Researcher: The surface our nanobody covers is a patch of helices and loops on toxin YoeB from Clostridia, where basic and hydrophobic side chains lie close together.

The target sequence is MKLEYENPSVEKHFNDFNLMNRKIGKDLTRTTKKRHDQLKAAVNFSIYLSTGLGKPHPLYGNLKGCYWISITGNVRLVVEPDAENLDPASLKKCDSVIIKGVMDYHGQKHEWLIP

The starting nanobody is QVQLVESGGGLVQAGGSLRLSCAASGNLSKYLVVGWYRQTPGSQRELVATILRKDGRFAGNTNYVDSVKGRFTISGDNAKNTVYLQMSSLKPEDTAVYYCNLEQYPDDGFGFSDYWGQGTQVTVSS

Backbone model:
């Protein structure tokens, strides 16, 4: 899929994994890169979901329309399929995804590690 | 701990068939994904096919890259915890080291564990 980024800060880190290593460490960066490459390789978002990779989970509330994808521990890659809606037919046509960032979910509190 | 043992690689003529096996042992979670990857010298490992194990069973959630669709079939044996890659109509461009990968997700927590086999060579001669 075509990967887009929520803002220039997110894009900067995903275009420079040495910079990402400095911000979140080598272990988180290795798996984040793996998820990024897996999203790139999938032809549409429905195919990515069907793989089960990262145990994708839809989000609600202020992140409605997004999915989280497991990185490690409580750390998630947050993505938004660039689609009209989340119905199966729309996700089969969805060939672009927006990388929102990397989030650490800690109890009832969440923190953006990237941006 | 999880260990993966690949087998079934070898030399085959173009148009031929091979069956790769990935036997998983250890403490397997109910939700995991087994994937076959391949790598040629000087390239990164690329995904070939995946199968999802959900609720402790391989249930046919399979995916393939376009270059192998219709030629390769991934399947799972729930009794043996073994995943197979049936490769048919093999081409010289399928020549690579094939790796089994297992990502498992804790039943009672977050995160995942990532396991790789040692790889098995597949060589397709013209």
């Amino acid at each position: 899929m075509k990967l887009e980024y929520e803002n220039p800060s997110v894009e900067k880190h995903f275009n420079d994994f040495n910079l990402m290593n400095r911000k979140i460490g080598k272990d988180l960066t290795r798996t984040t890169k793996k998820r990024h490459d897996q999203l790139k390789a999938a032809v549409n978002f429905s195919i990515y979901l069907s793989t089960g990779l990262g145990k994708p989970h839809p989000l609600y509330g202020n992140l409605k329309g997004c999915y989280w994808i497991s990185i490690t521990g409580n750390v998630r890659l947050v993505v938004e399929p660039d689609a009209e809606n989340l119905d199966p037919a729309s996700l089969k046509k969805c060939d672009s995804v927006i990388i929102k960032g990397v989030m650490d979910y800690h109890g009832q509190k969440h923190e953006w590690l990237i941006p | 701990q999880v260990q993966l043992v690949e087998s079934g690689g070898g030399l085959v003529q173009a148009g031929g068939s091979l069956r790769l096996s990935c036997a998983a042992s250890g403490n397997l979670s109910k939700y995991l994904v087994v994937g076959w990857y391949r790598q040629t010298p000087g390239s990164q490992r690329e995904l070939v096919a995946t199968i999802l194990r959900k609720d402790g069973r391989f249930a046919g959630n399979t995916n393939y890259v376009d270059s192998v669709k219709g030629r390769f079939t991934i399947s799972g044996d729930n009794a043996k915890n073994t995943v197979y890659l049936q490769m048919s109509s093999l081409k010289p461009e399928d020549t690579a080291v094939y790796y089994c990968n297992l990502e498992q997700y804790p039943d009672d927590g977050f995160g995942f564990s990532d396991y790789w086999g040692q790889g098995t060579q597949v060589t397709v001669s013209s």

Modeller: All structures and changes in binding here are predictions, with nothing measured. Numbering runs sequentially along each chain, not by an antibody scheme. The baseline is the best design so far, and substitutions are always in the binder.

Researcher: What do Glu103Leu, Phe112Leu and Asp114Phe do in CDR3?

Modeller: The variant is far inferior by the score. In the baseline, Glu103 forms salt bridges with target Lys34 and Arg35, Asp114 pairs with Lys34, and Phe112 rests against target Thr31 and Ile71. No reliable pose remains, plausibly because hydrophobic replacements leave those positive charges without partners.

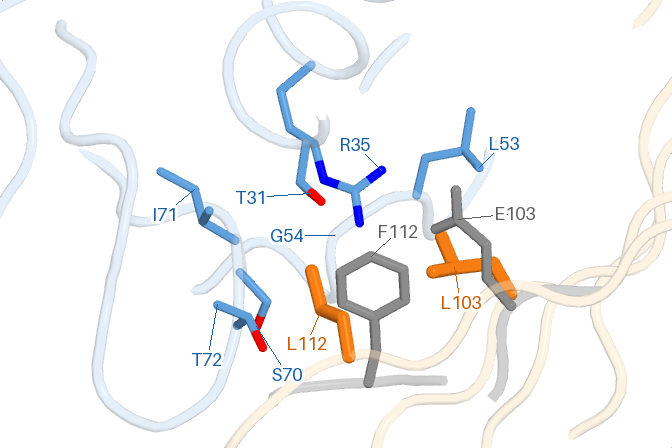
Phe112Leu and Glu103Leu near target Thr31, Arg35 and Ile71, with old side chains gray, new ones orange and target residues blue. The close-ups each come from a single predicted structure, whose polar contacts are dashed; the text follows the consensus of the predictions, so the two can differ.

Researcher: And Val33Asp in CDR1, with Tyr105Ala in CDR3?

Modeller: That is computed to be strongly unfavorable. Baseline Val33 sits against target Gly52 and Leu53, while Tyr105 hydrogen-bonds to the target's Gly54 backbone and leans on Lys55. The variant cannot be placed confidently. A charge beside leucine and the loss of the ring could both hurt.

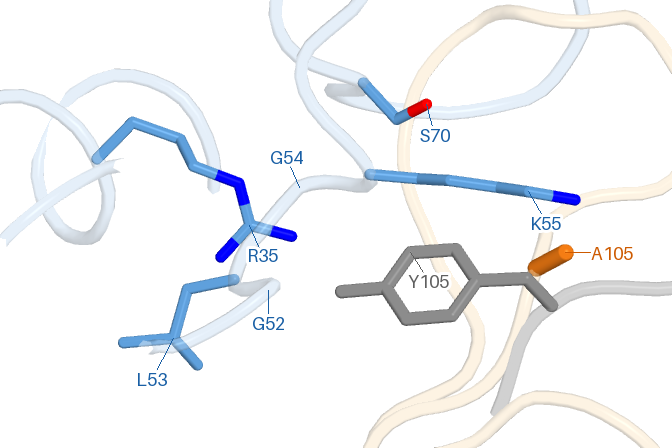
Tyr105Ala near target Gly54 and Lys55.

Researcher: How about Tyr105Phe with Phe110Met?

Modeller: The score is essentially unchanged, so the baseline stays. Phe105 loses the hydrogen bond but still lies against target Gly54 and Lys55, suggesting the hydroxyl is dispensable. Met110 trades target Arg76 for Trp68 and the target's own Tyr105.

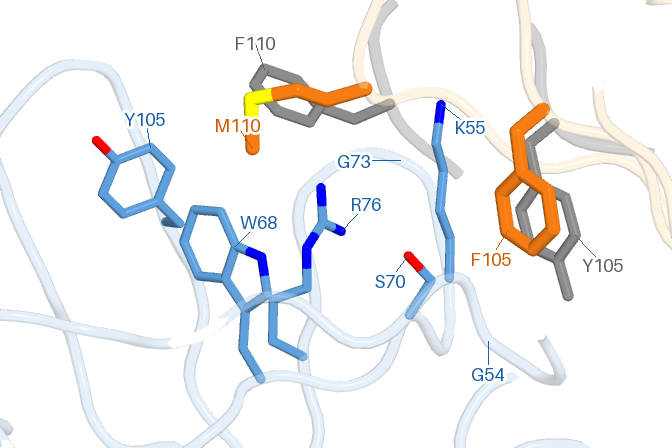
Tyr105Phe and Phe110Met with target Gly54, Lys55, Trp68 and Arg76.

Researcher: What about Tyr31Gln and Val33Tyr in CDR1, plus Tyr105Leu?

Modeller: By the score, this is much inferior. It removes both rings that meet target Lys55 and enlarges the side chain facing Leu53. With no dependable pose, lost packing and crowding are only possible explanations.

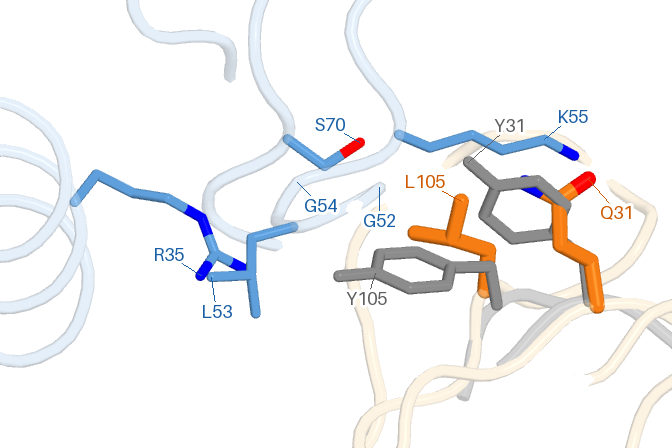
Tyr105Leu and Tyr31Gln near target Gly52, Gly54 and Lys55.

Researcher: Take Arg57Lys in CDR2, with Gln104Ser and Pro106Gly in CDR3.

Modeller: These are computed to be favorable, and all three enter the baseline. None of the old residues contacts the target steadily, and of the new ones only Gly106 grazes Lys55. Nearby, the binder's Gly109 gains a backbone hydrogen bond to target Arg76, and Phe110 moves from Arg76 to Asn74. A more flexible CDR3 may settle better, but no substitution is isolated.

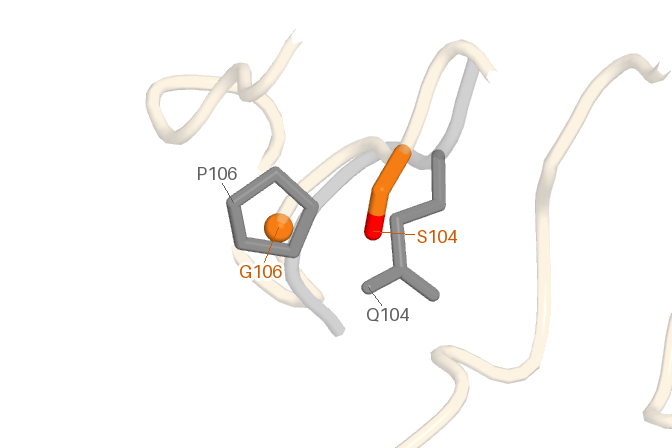
Pro106Gly and Gln104Ser, with no target residue near enough to draw.

Researcher: What happens with Tyr105Thr, Gly111Asp and Phe112Trp?

Modeller: The combination is inferior by the score. Thr105 loses the bond to target Gly54 and only brushes Lys55, while Asp111 adds faint contacts. Trp112 leaves target Thr31 for Gly54, Lys55 and Ser70, where the tyrosine had been, and makes backbone hydrogen bonds at Thr72 and Gly73. The binder's Asn63 also loses its bond to target Ser50. The gains apparently fail to cover the losses.

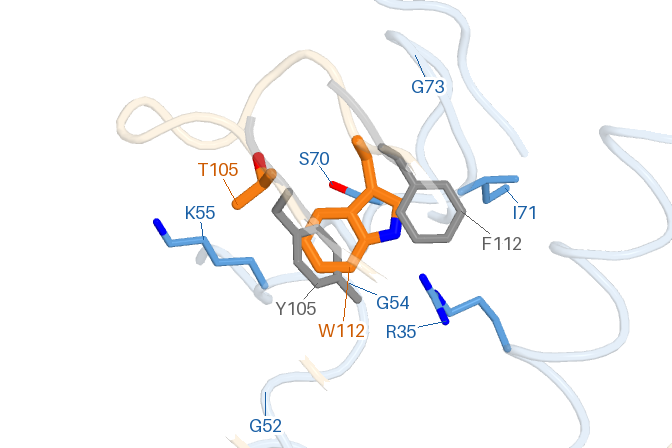
Phe112Trp and Tyr105Thr with target Gly54, Lys55, Ser70 and Gly73.

Researcher: And Val33Trp, Phe110Tyr and Phe112His?

Modeller: They come out far inferior by the score. Trp33 and His112 add hydrogen bonds to target Thr51 and Thr72, respectively. However, His112 gives up target Thr31, Tyr110 scarcely reaches the target, and the binder's Tyr31 loses target Gly52 and Lys55. New hydrogen bonds do not guarantee a better predicted fit.

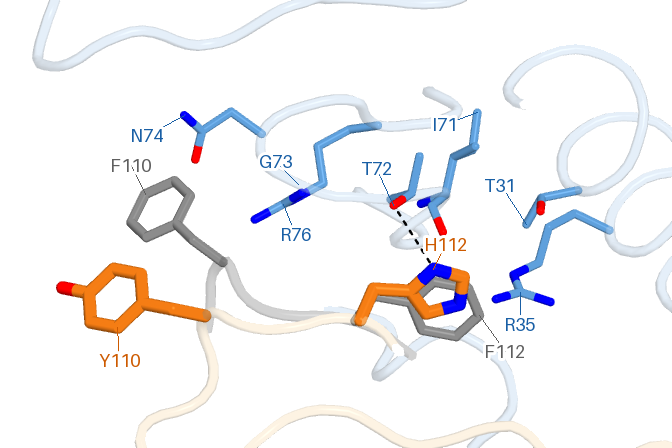
Phe112His and Phe110Tyr near target Thr31, Thr72 and Gly73.

Researcher: What about Val33Ile and Phe112His, with Leu52Asn in CDR2?

Modeller: The computed effect is very unfavorable. The original side chains touch target Leu53, Thr31 and, lightly, Thr51, respectively. Two become polar, which may weaken packing, but the pose is too uncertain to tell.

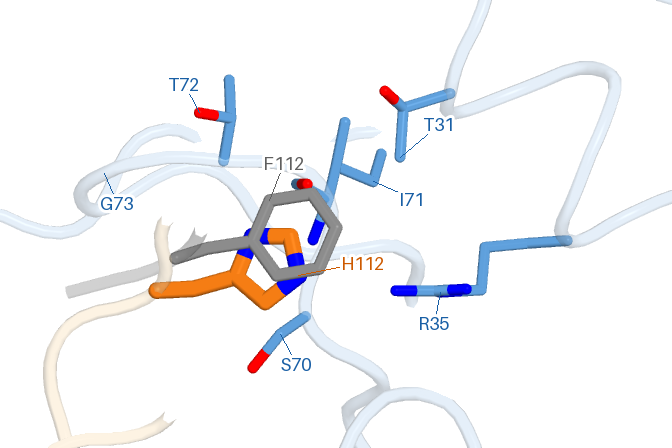
Phe112His near target Thr31 and Thr72.

Researcher: How does Tyr31Pro with Tyr105Thr fare?

Modeller: It is superior by the score and becomes the baseline. Pro31 gives up the contacts with target Gly52 and Lys55, and the pose shifts. Thr105 now hydrogen-bonds to the target's Thr51 backbone and nestles against Gly52 and Leu53. Framework Arg45 and Leu47 gain backbone hydrogen bonds to target Lys33 and Asp37. Tyr105Thr sat differently in the earlier combination, so its value seems to depend on its companions.

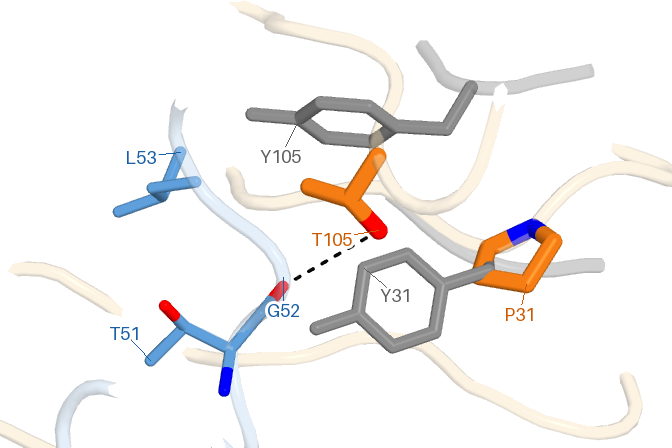
Tyr105Thr and Tyr31Pro with target Thr51, Gly52 and Leu53.

Researcher: What follows from Leu52Phe, Asp107Ser and Phe112Leu?

Modeller: The variant is computed to be unfavorable. Phe52 makes fuller contact with target Thr51, and Ser107 skims Lys55 as the aspartate did. Phe112, by now lying against target Gly54, Lys55 and Ser70, becomes a leucine that only grazes Arg35. Losing that broad ring is a plausible cost.

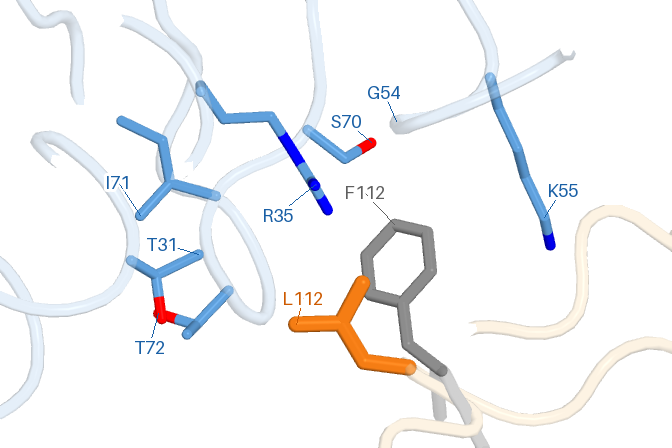
Phe112Leu near target Arg35, Gly54, Lys55 and Ser70.

Researcher: And Gly106Pro with Gly109Arg?

Modeller: The score rates that as greatly inferior. Pro106 presses on target Lys55, which both glycines only brushed, and Arg109 finds no steady partner. The binder's Thr105 loses target Leu53, and Phe112 loses Gly54 and Lys55. Replacing the glycines may restrict the loop's shape.

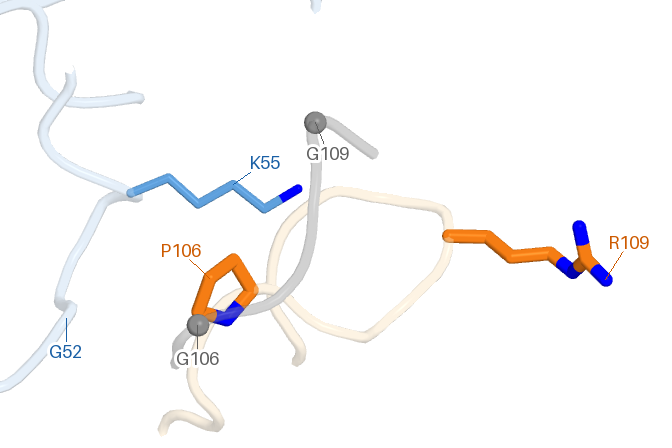
Gly106Pro and Gly109Arg near target Gly52 and Lys55.

Researcher: What about Thr105Tyr, Gly106Asp and Ser113Tyr?

Modeller: Together they are computed to be highly unfavorable. Tyr105 returns to target Gly54 and Lys55, abandoning the bond to Thr51. Asp106 hardly meets the target, and Tyr113 has no steady contact. The framework's backbone bonds to target Lys33 and Asp37 vanish, suggesting that the shifted pose is undone.

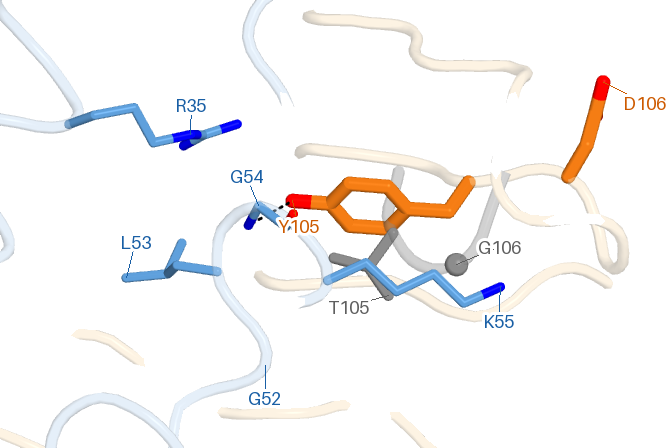
Thr105Tyr and Gly106Asp near target Gly52, Leu53, Gly54 and Lys55.

Researcher: How do Glu103Asp, Asp108Gly and Asp114Trp compare?

Modeller: They are inferior by the score, by a wide margin. Asp103 keeps both salt bridges and adds a hydrogen bond to target Gln38, while Gly108 bonds to the target's Ile71 backbone. Trp114 loses the salt bridge to target Lys34 without a steady replacement, and the pose changes. That lost charge pair may contribute.

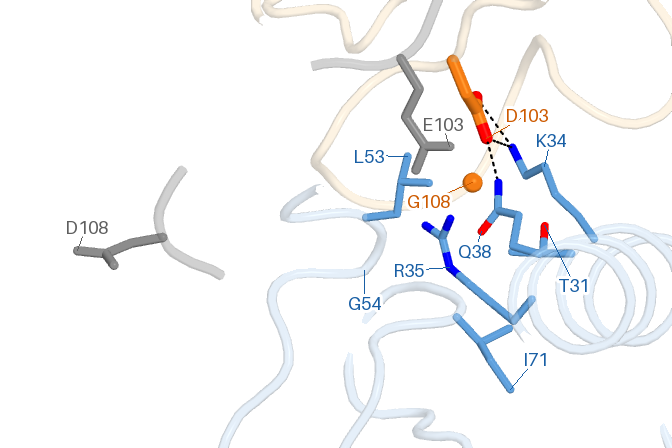
Glu103Asp and Asp108Gly with target Lys34, Arg35, Gln38 and Ile71.

Researcher: And Val33Glu, Gly106Glu and Phe112Val?

Modeller: The result is computed to be sharply unfavorable. No credible pose emerges. A carboxylate replaces the valine beside target Leu53, and the ring against Gly54 and Lys55 is gone, either of which could disrupt packing.

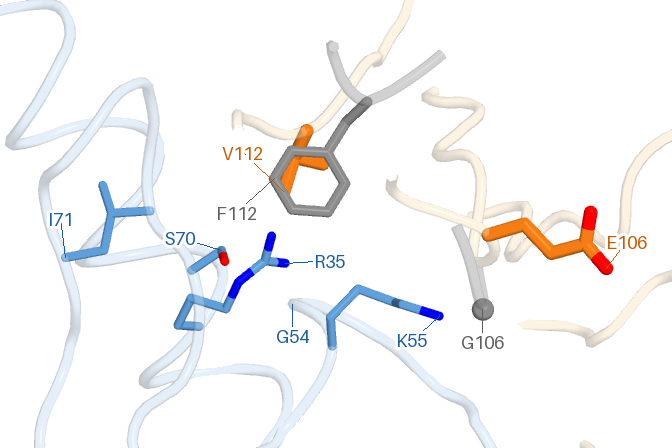
Phe112Val and Gly106Glu near target Gly54, Lys55 and Ser70.

Researcher: What do Phe110Gly, Gly111Asp and Phe112Trp give?

Modeller: This variant is superior by the score, and all three join the baseline. Trp112 lies against target Thr31 instead of Gly54, Lys55 and Ser70, and the binder's Glu103 gains a hydrogen bond to target Gln38. Gly110 grazes target Lys55 as the phenylalanine did, and Asp111 has no steady partner, so contacts explain little of their part. Asp111 and Trp112 also appeared in an inferior variant, so context seems to matter again.

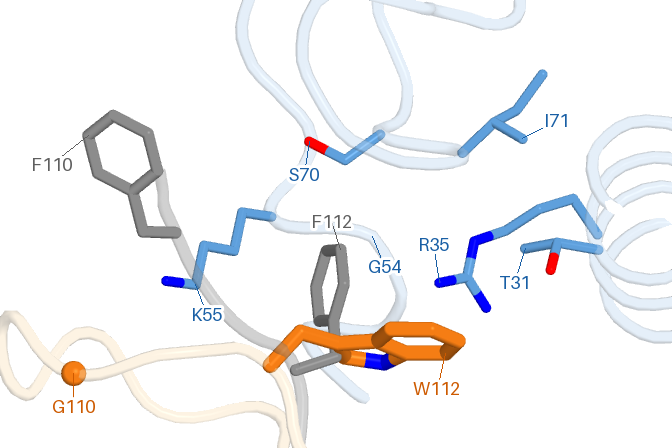
Phe112Trp and Phe110Gly near target Thr31, Gly54 and Lys55.

Researcher: What about Val33Leu, Thr105Lys and Gly106Met?

Modeller: All told, they are computed to be very unfavorable. Baseline Val33 and Thr105 both fit against target Leu53, and Thr105 bonds to the Thr51 backbone. Longer side chains may crowd that loop, though no trustworthy pose is available to confirm it.

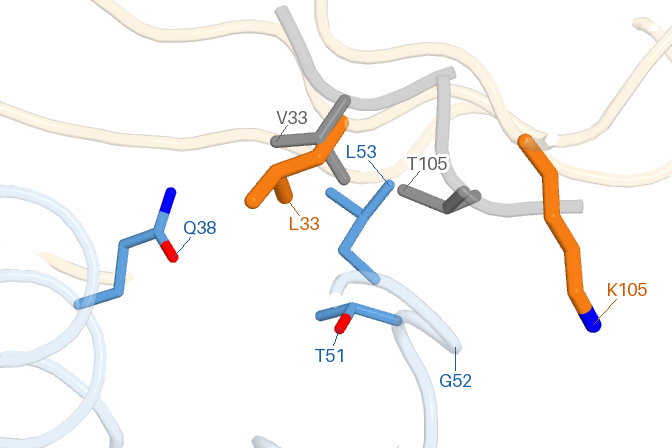
Thr105Lys and Val33Leu near target Thr51, Gly52 and Leu53.

Researcher: Which design is best overall?

Modeller: The one carrying Tyr31Pro, Arg57Lys, Gln104Ser, Tyr105Thr, Pro106Gly, Phe110Gly, Gly111Asp and Phe112Trp. It is far superior to the start by the score, with a confidently predicted interface.

Its sequence is QVQLVESGGGLVQAGGSLRLSCAASGNLSKPLVVGWYRQTPGSQRELVATILRKDGKFAGNTNYVDSVKGRFTISGDNAKNTVYLQMSSLKPEDTAVYYCNLESTGDDGGDWSDYWGQGTQVTVSS

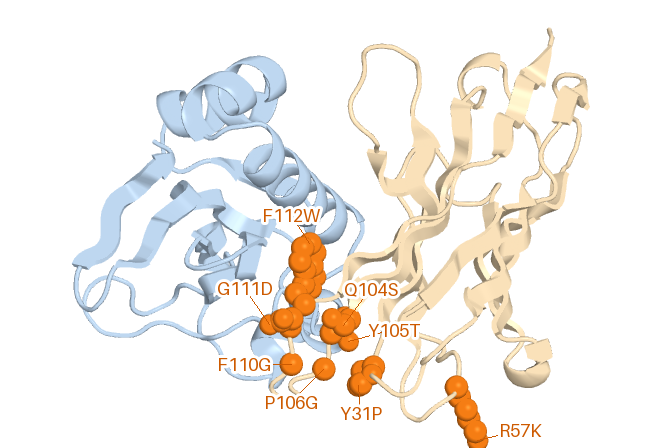
The final complex, with the target pale blue, the binder pale orange and side chains that differ from the start as orange spheres.

Researcher: So what does this target want from a binder?

Modeller: The predictions favor acids at binder positions 103 and 114, facing the target's basic Lys34 and Arg35. They favor compact Val33 and Thr105 against the target loop from Thr51 to Leu53, a large aromatic at 112 near target Thr31, and a flexible glycine at 106.

The framework carries much of the modelled interface too. Tyr37, Gln44, Arg45 and Leu47 meet the target helix from Lys33 to Gln38, Asn61 bonds to target Ser50, and Asn63 rests on target Ala41 and Ala42.

The predictions argue against replacing those acids with hydrophobic residues, adding bulk or charge at 33, shrinking the ring at 112, or giving up Gly106. Since every variant changes several residues, these preferences are inferred from combinations.